# Designing a minibinder for a Lentilactobacillus VOC domain-containing protein

The target is a VOC domain-containing protein from Lentilactobacillus.

Target sequence: MNIREIEALNLPVSNLQASLRFYHEVFDLPILELADDVKAARLAKQLLIFSPQEVVNPIEFSVVAKDSVAALESHLANYGVDIKQPAHTVKVMGRDATAIVVADLDDNLITINTYAQKG

Starting minibinder: STPAARARREKIIRWYRNLGEAERRRREADLAAAGLPGLAVEAEFTVTIIPEPAPPIDDPNVIQYEFEGDDGEYVLIIVRFTVRRRQ

This is the structural model for those sequences.
């Protein structure tokens, strides 16, 4: 067996159109239409595949942001994002990150990690 | 509708209200950048439950958000912006 990387993540949502707008506007992700009218957001080389559900069992996942922590905080506040855990230091595979935990419209939790940048 | 469906609807409405407030702030920032920092932008929010999709509103001072709820109803959120002098 020769498994390489995560190709896609199935994201459970209750209201597809609202969630598409949330991920497009908050995270600046392009929206794609796949076969059989399936909607997805492109996250770098991976896909977030939106899975409409009547009852959402939320998931958790982490992303890397290239923005400064201050810029992230301002953007999240400007877009009225539900911040579950404000900026705090964590270790990720031995490196220090600043993490902010946010919720989407269905309480899927997204940890946004930033790492120190040069300059 | 069920209590769960109402809760989901209210969370989405709350998010759209937050988007409307973000747009109010952007419009104020645009006025300040245009040399008019003495002007403020007010936002009036209206939320209506309607049985069918509403026609689009063609007004640059209005933002219309709309989504279909779990029971097939439509939730219409109208944000109307007004420019006023700061006090």
């Amino acid at each position: 067996m020769n498994i390489r990387e995560i190709e896609a993540l199935n994201l459970p949502v209750s209201n597809l159109q609202a969630s598409l707008r949330f991920y497009h506007e908050v995270f600046d992700l392009p929206i794609l239409e796949l076969a059989d009218d399936v909607k997805a957001a492109r996250l770098a080389k991976q896909l977030l595949i939106f899975s409409p559900q009547e009852v959402v069992n939320p998931i958790e996942f982490s992303v890397v942001a290239k923005d400064s922590v201050a810029a992230l905080e301002s953007h999240l506040a400007n877009y009225g994002v539900d911040i579950k855990q404000p900026a705090h230091t964590v270790k990720v595979m031995g490196r220090d990150a600043t993490a902010i935990v946010v919720a989407d419209l269905d309480d899927n939790l997204i940890t946004i990690n930033t790492y120190a940048q040069k300059g | 509708s069920t209590p769960a469906a109402r809760a989901r609807r209210e969370k989405i409405i709350r998010w759209y209200r937050n988007l409307g407030e973000a747009e109010r702030r952007r419009r104020e920032a645009d006025l300040a950048a245009a040399g008019l920092p003495g002007l403020a932008v007010e936002a009036e929010f209206t939320v209506t439950i309607i049985p069918e999709p509403a026609p689009p509103i063609d007004d640059p001072n209005v933002i219309q958000y709309e989504f279909e709820g779990d029971d097939g109803e439509y939730v219409l959120i109208i944000v109307r912006f007004t420019v006023r002098r700061r006090q």

All structures and outcomes here are computed predictions, and none is an experimental measurement.

## 1. What does K11R do in the binder's first helix?

K11R is predicted to be neutral, so the starting design remains the reference. That design has no reliable modelled placement on the target. In the variant, arginine forms a salt bridge with target D107 and hydrogen-bonds to the backbone of D104 and L105, but also approaches the like-charged K84.

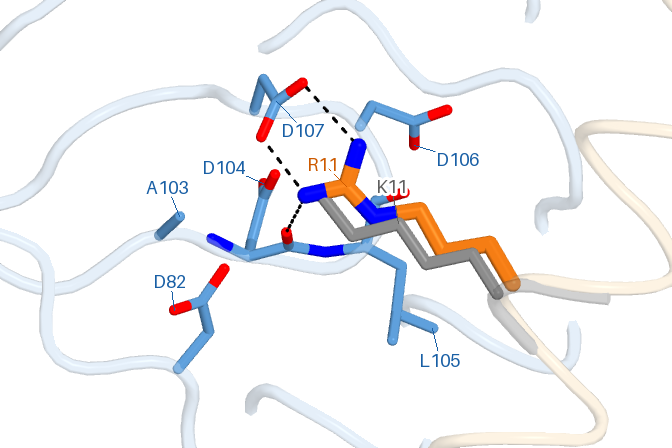
K11R near target D104, L105 and D107, with the old side chain gray, the new one orange and target residues blue. Here and below, any dashes link polar atoms that lie close in one sampled model; the text counts only contacts that most of the models share.

## 2. How does W15F fare in the same helix?

Predicted affinity increases greatly, and W15F becomes the reference. The binder now docks convincingly, with phenylalanine against target R21, F22 and L105. Its nonpolar ring plausibly suits this patch, although the uncertain starting structure leaves tryptophan's disadvantage unexplained.

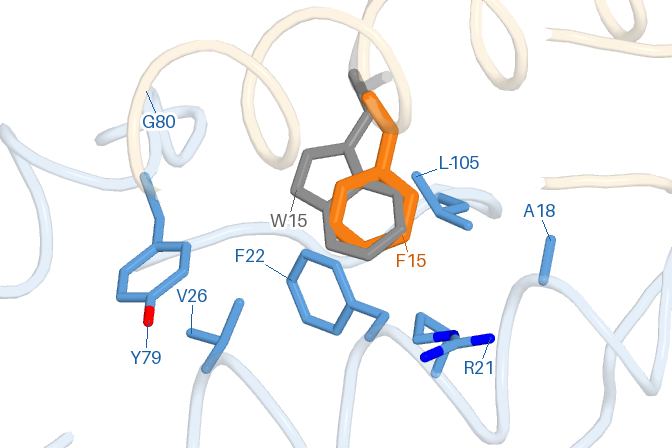
W15F beside target R21, F22 and L105.

## 3. What happens with F15L+Y16Q+F67Q?

This variant ranks far worse and cannot be placed confidently. It removes the rings of binder F15 and Y16, the latter lying against target A18 and R21, along with the peripheral F67 on the second strand. Lost nonpolar surface is a likely cause, but no single replacement can be blamed.

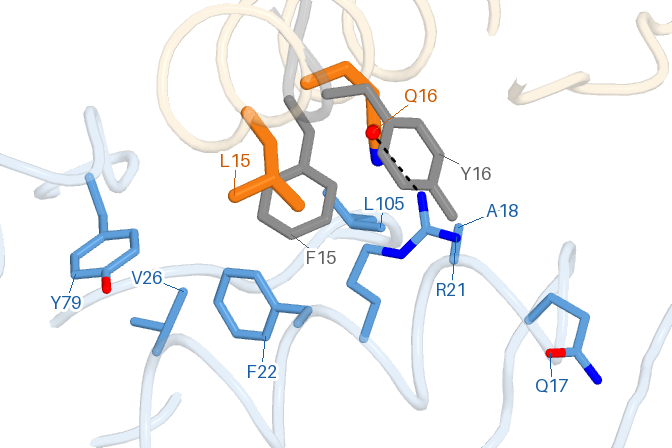
F15L and Y16Q near target A18, R21, F22 and L105.

## 4. What comes of E23H+T46S+Y65L?

The variant ranks far higher and becomes the reference. In the first helix, H23 hydrogen-bonds to target E25, where glutamate made no lasting contact and may have been repelled. On the second strand, L65 rests against target Q17 and A18, whereas tyrosine lay against R21. Binder position 46 stays out of contact.

Elsewhere, binder R8 and K11 gain salt bridges to target D106 and D82, respectively, while hydrogen bonds to target N15 and the N78 backbone disappear. The credit belongs to the combination.

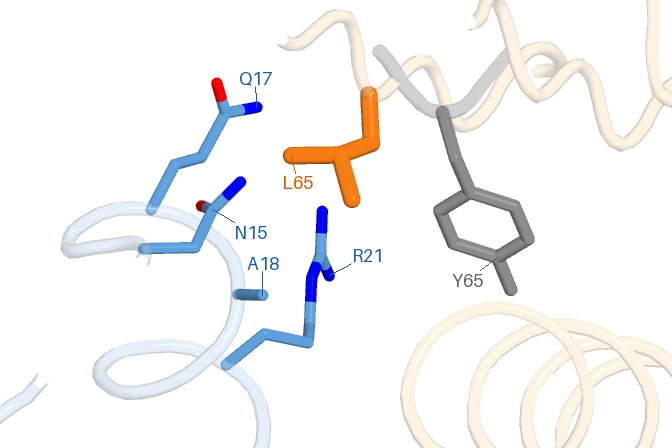
Y65L near target Q17, A18 and R21.

## 5. What is the effect of A22V?

A22V is predicted to be beneficial and is carried forward. Alanine in the first helix touches target Y79; valine reaches N78 as well, and binder F15 now meets Y79 too. The larger nonpolar side chain probably fills the space beside this target helix more closely.

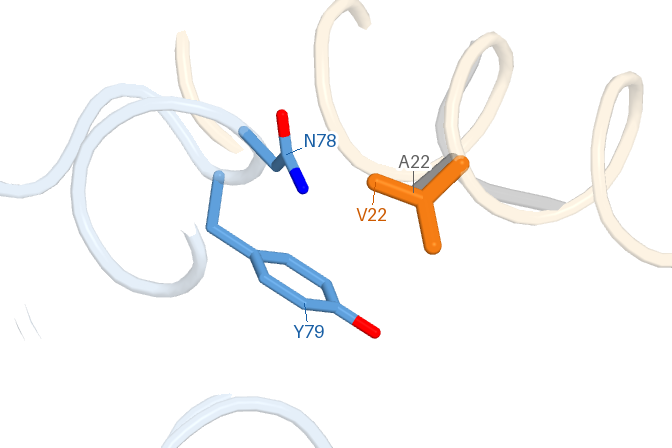
A22V beside target N78 and Y79.

## 6. How does F15W compare in this background?

It ranks about the same, and the reference keeps phenylalanine. Tryptophan retains the contacts with target R21, F22 and L105, and trades contact with Y79 for a hydrogen bond to its backbone. Binder N18 and R26 also gain hydrogen bonds nearby. The earlier advantage of phenylalanine thus appears to depend on the rest of the binder.

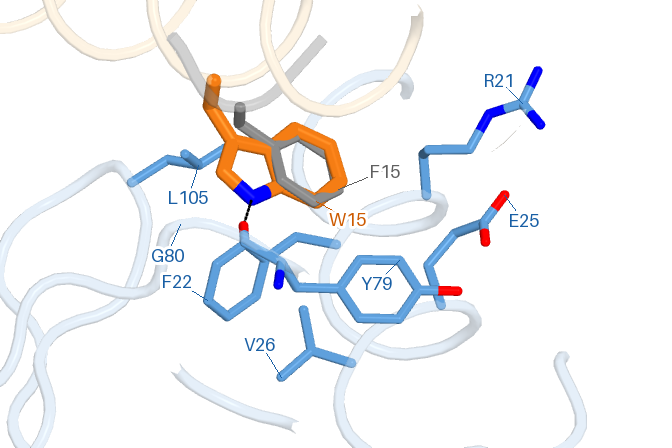
F15W among target R21, F22, Y79 and L105.

## 7. Where does F15L+I63P+L65M rank?

It ranks far lower. Binder L15 keeps target F22 and L105 but loses R21 and Y79. On the second strand, M65 only grazes the target, P63 loses isoleucine's faint contact, and binder Q64 loses its backbone hydrogen bond to target Q17. Proline lacks a backbone NH and may distort the strand, though its effect is not isolated.

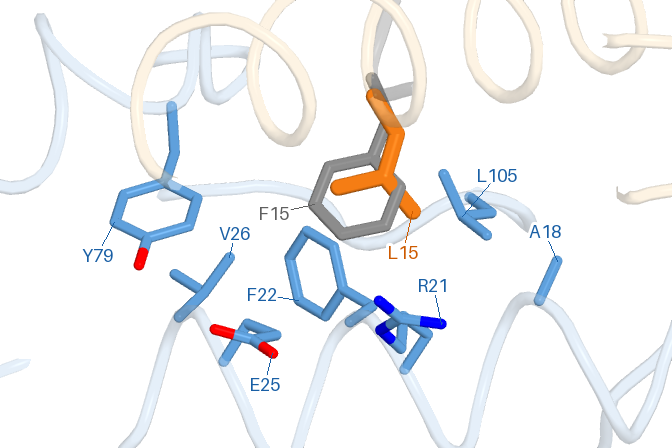
F15L near target R21, F22, Y79 and L105.

## 8. What does the charge reversal K11E do?

Predicted affinity decreases. Lysine forms salt bridges with target D82 and D107 and hydrogen-bonds to the D104 backbone. Glutamate loses these interactions and merely brushes L105. Together with the neutral K11R result, this suggests that the acidic patch favors a positive partner.

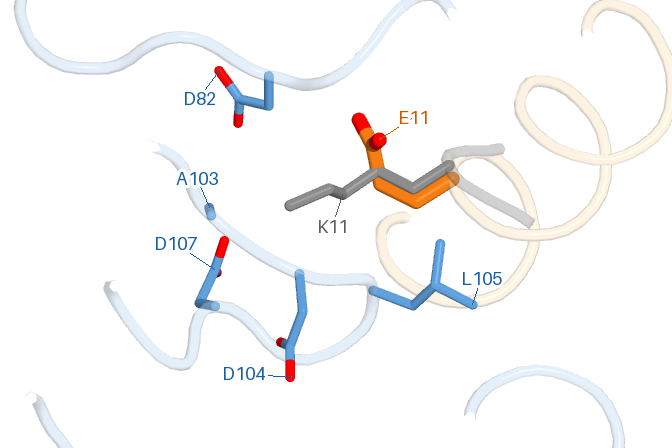
K11E near target D82, D104, L105 and D107.

## 9. How does F15I+Y16R+L65F turn out?

The combination is predicted to be strongly deleterious, with no dependable docked structure. It alters the binder residues covering target A18, R21 and F22. Arginine may be repelled by target R21, and isoleucine or phenylalanine may fit poorly, but these possibilities cannot be separated.

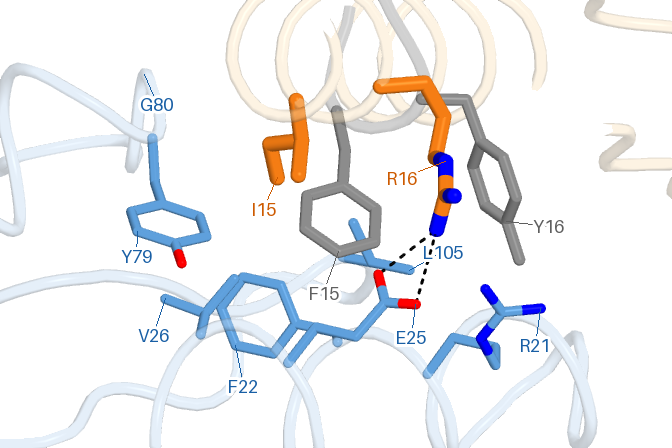
F15I and Y16R near target R21, F22 and Y79.

## 10. What about E52S in a binder loop?

Predicted affinity is essentially unchanged, and the reference stands. Neither side chain has a steady contact with the target, which probably explains the indifference.

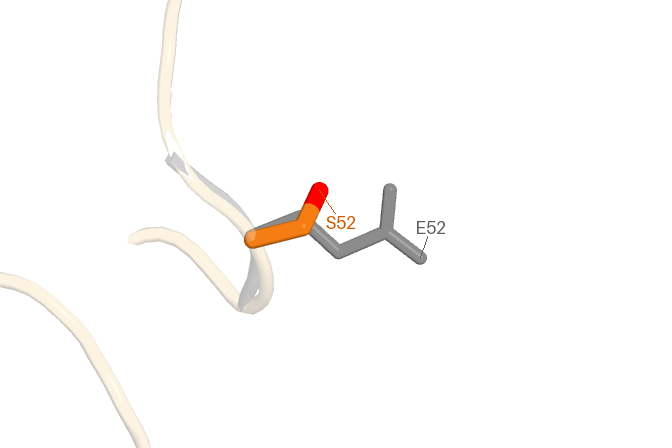
E52S, with no target residue close enough to be drawn.

## 11. What does L19Y change?

L19Y is predicted to be neutral and is not kept. Leucine in the first helix touches target R21, E25 and Y79. Tyrosine keeps R21 and E25 and adds a hydrogen bond to R21, but loses Y79. The gain and loss may cancel.

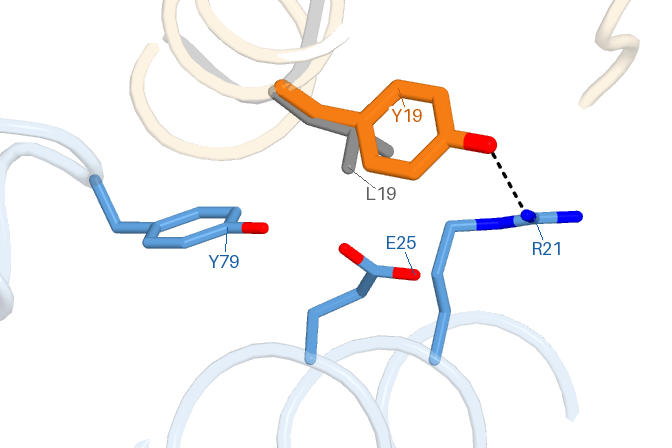
L19Y beside target R21, E25 and Y79.

## 12. What follows from Y16W+L19H+R25N?

The variant ranks far worse, and its position on the target becomes uncertain. The replacements disturb binder Y16 and L19, both against target R21, and binder R25, which hydrogen-bonds to target N78. Greater bulk at 16, greater polarity at 19 or shorter reach at 25 could each contribute.

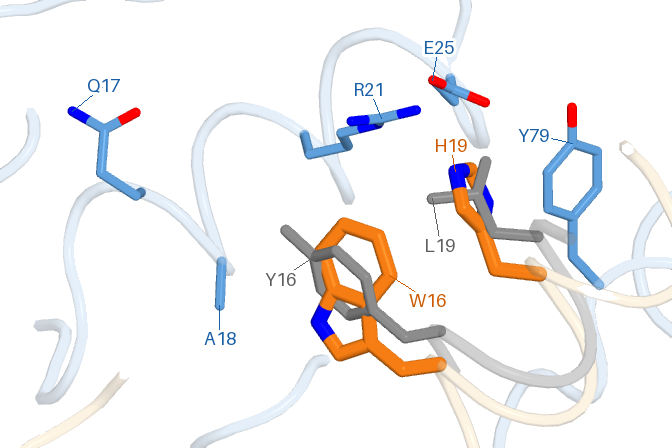
L19H and Y16W near target A18, R21, E25 and Y79.

## 13. How does R8S+F15L+Q64S fare?

It ranks level with the reference, which is retained. Binder S8 preserves the hydrogen bond to target S14 but loses the D106 salt bridge. Binder S64 keeps the bond to target Q17, as expected for a backbone interaction.

Binder L15 again loses target R21 and Y79, while binder I12 gains contact with target N15 and A18, perhaps compensating. Leucine at 15 can therefore be tolerated, so it need not explain the earlier declines.

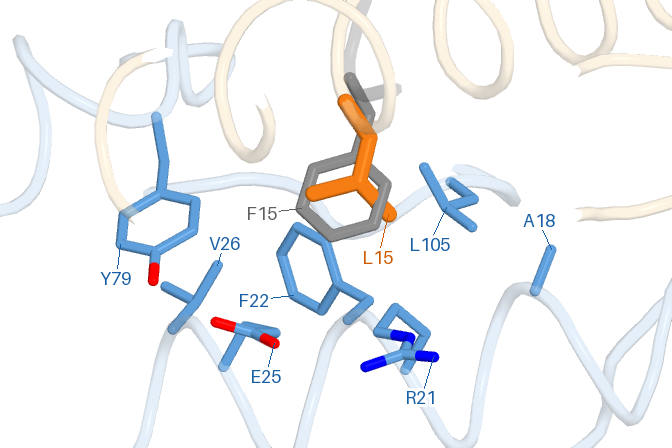
F15L beside target F22 and L105, with R21 and Y79 also shown.

## 14. What does Y16N+N18Y+L65E produce?

Predicted affinity decreases. Binder Y18 touches target G80 as well as Y79, and binder E65 gains a salt bridge to target R21 and a hydrogen bond to the A18 backbone. However, binder N16 only skims R21, and the backbone bond from binder Q64 to target Q17 disappears. The new contacts apparently do not offset the losses.

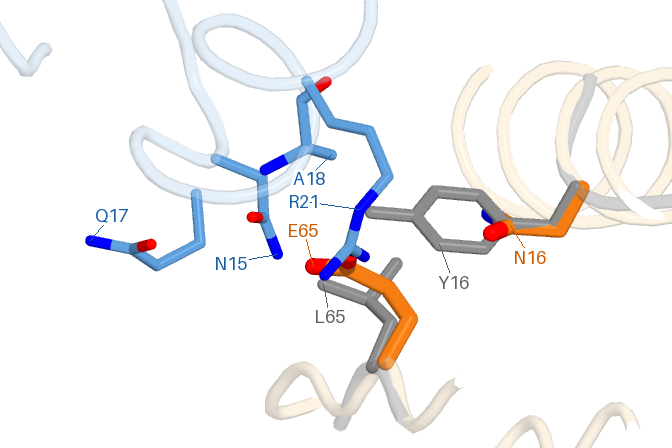
L65E and Y16N near target Q17, A18 and R21.

## 15. What is the result of R26H?

R26H is predicted to be neutral and is not adopted. Arginine in the first helix only brushes target E25 and Y79, and histidine makes no lasting contact, so there is probably little to lose.

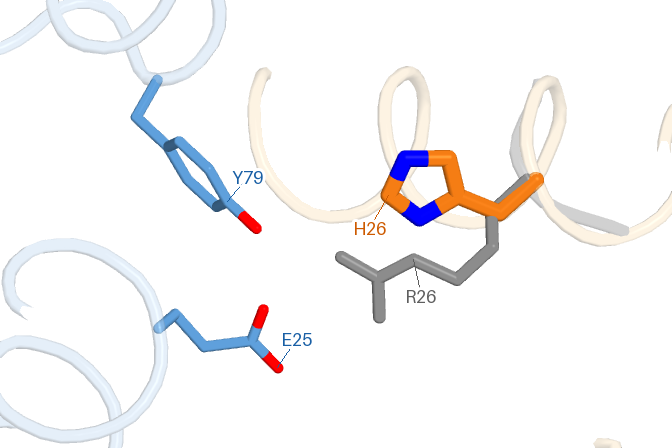
R26H near target E25 and Y79.

## 16. How does I63M rank?

It ranks lower. Both side chains only graze target R21, so direct contacts do not explain the drop. Elsewhere, binder F15 loses target Y79, binder Y16 loses target A18, and the backbone bond to Q17 disappears. Isoleucine, whose branched side chain favors strands, may help hold this region in position.

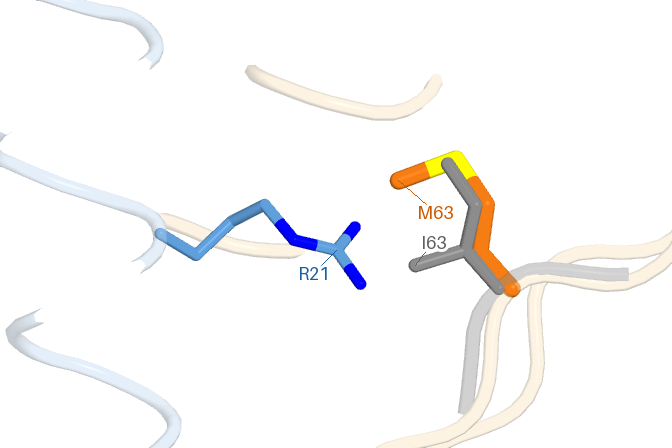
I63M near target R21.

## 17. What happens with I12L+F15M+Y16F?

Predicted affinity decreases sharply. Binder L12 still touches target L105, but M15 retains only L105 and F16 only R21. The strand's backbone bond to target Q17 is also lost. These chemically modest replacements together seem to thin the central interface too much.

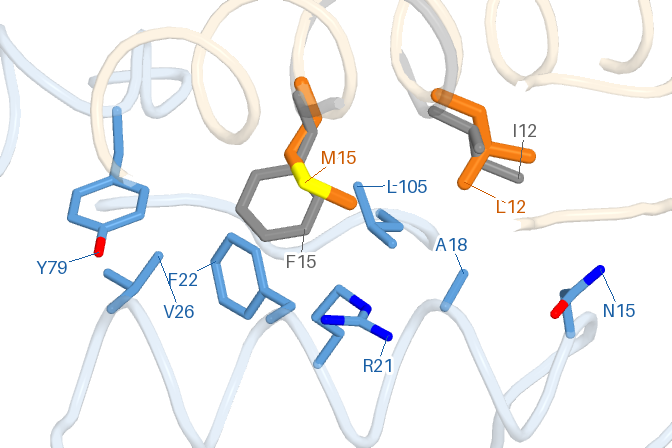
F15M and I12L near target R21, F22, Y79 and L105.

## What does this target want from a binder?

The best design carries W15F+E23H+T46S+Y65L+A22V and ranks far higher than the start, with a confidently predicted interface.

Final sequence: STPAARARREKIIRFYRNLGEVHRRRREADLAAAGLPGLAVEAEFSVTIIPEPAPPIDDPNVIQLEFEGDDGEYVLIIVRFTVRRRQ

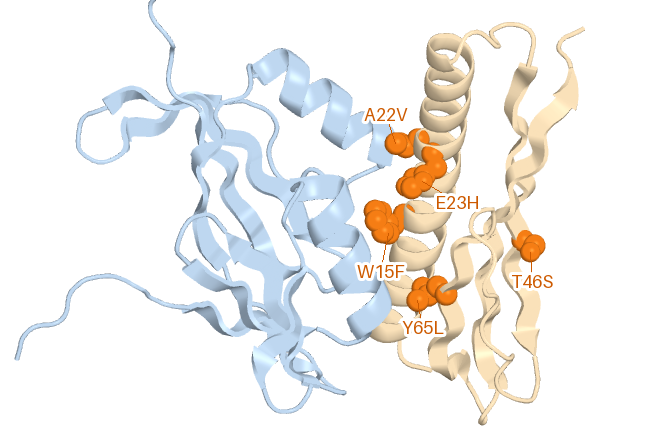
The final complex, with the target pale blue, the binder pale orange and side chains that differ from the start as orange spheres.

The predictions favor a binder helix with a largely nonpolar face. Binder F15 sits centrally against target R21, F22, Y79 and L105, with tryptophan comparable in the improved background and leucine tolerated in one combination. Binder I12, Y16 and L19 surround it, and valine is preferred to alanine at 22, beside target N78 and Y79. Tyrosine also serves at 19. Every variant replacing Y16 ranks lower, although none changes it alone.

At the edges, the predictions favor a positive side chain at binder position 11, facing target D82 and D107. Binder H23 and R25 supply hydrogen bonds to target E25 and N78, though their individual value is untested. On the second strand, the favored arrangement has I63, L65 against target Q17 and A18, and a backbone hydrogen bond from position 64 to Q17. The changes to avoid are a negative charge at 11, methionine at 63, and combinations that strip contacts from the central helix face or pull the strand away from target Q17.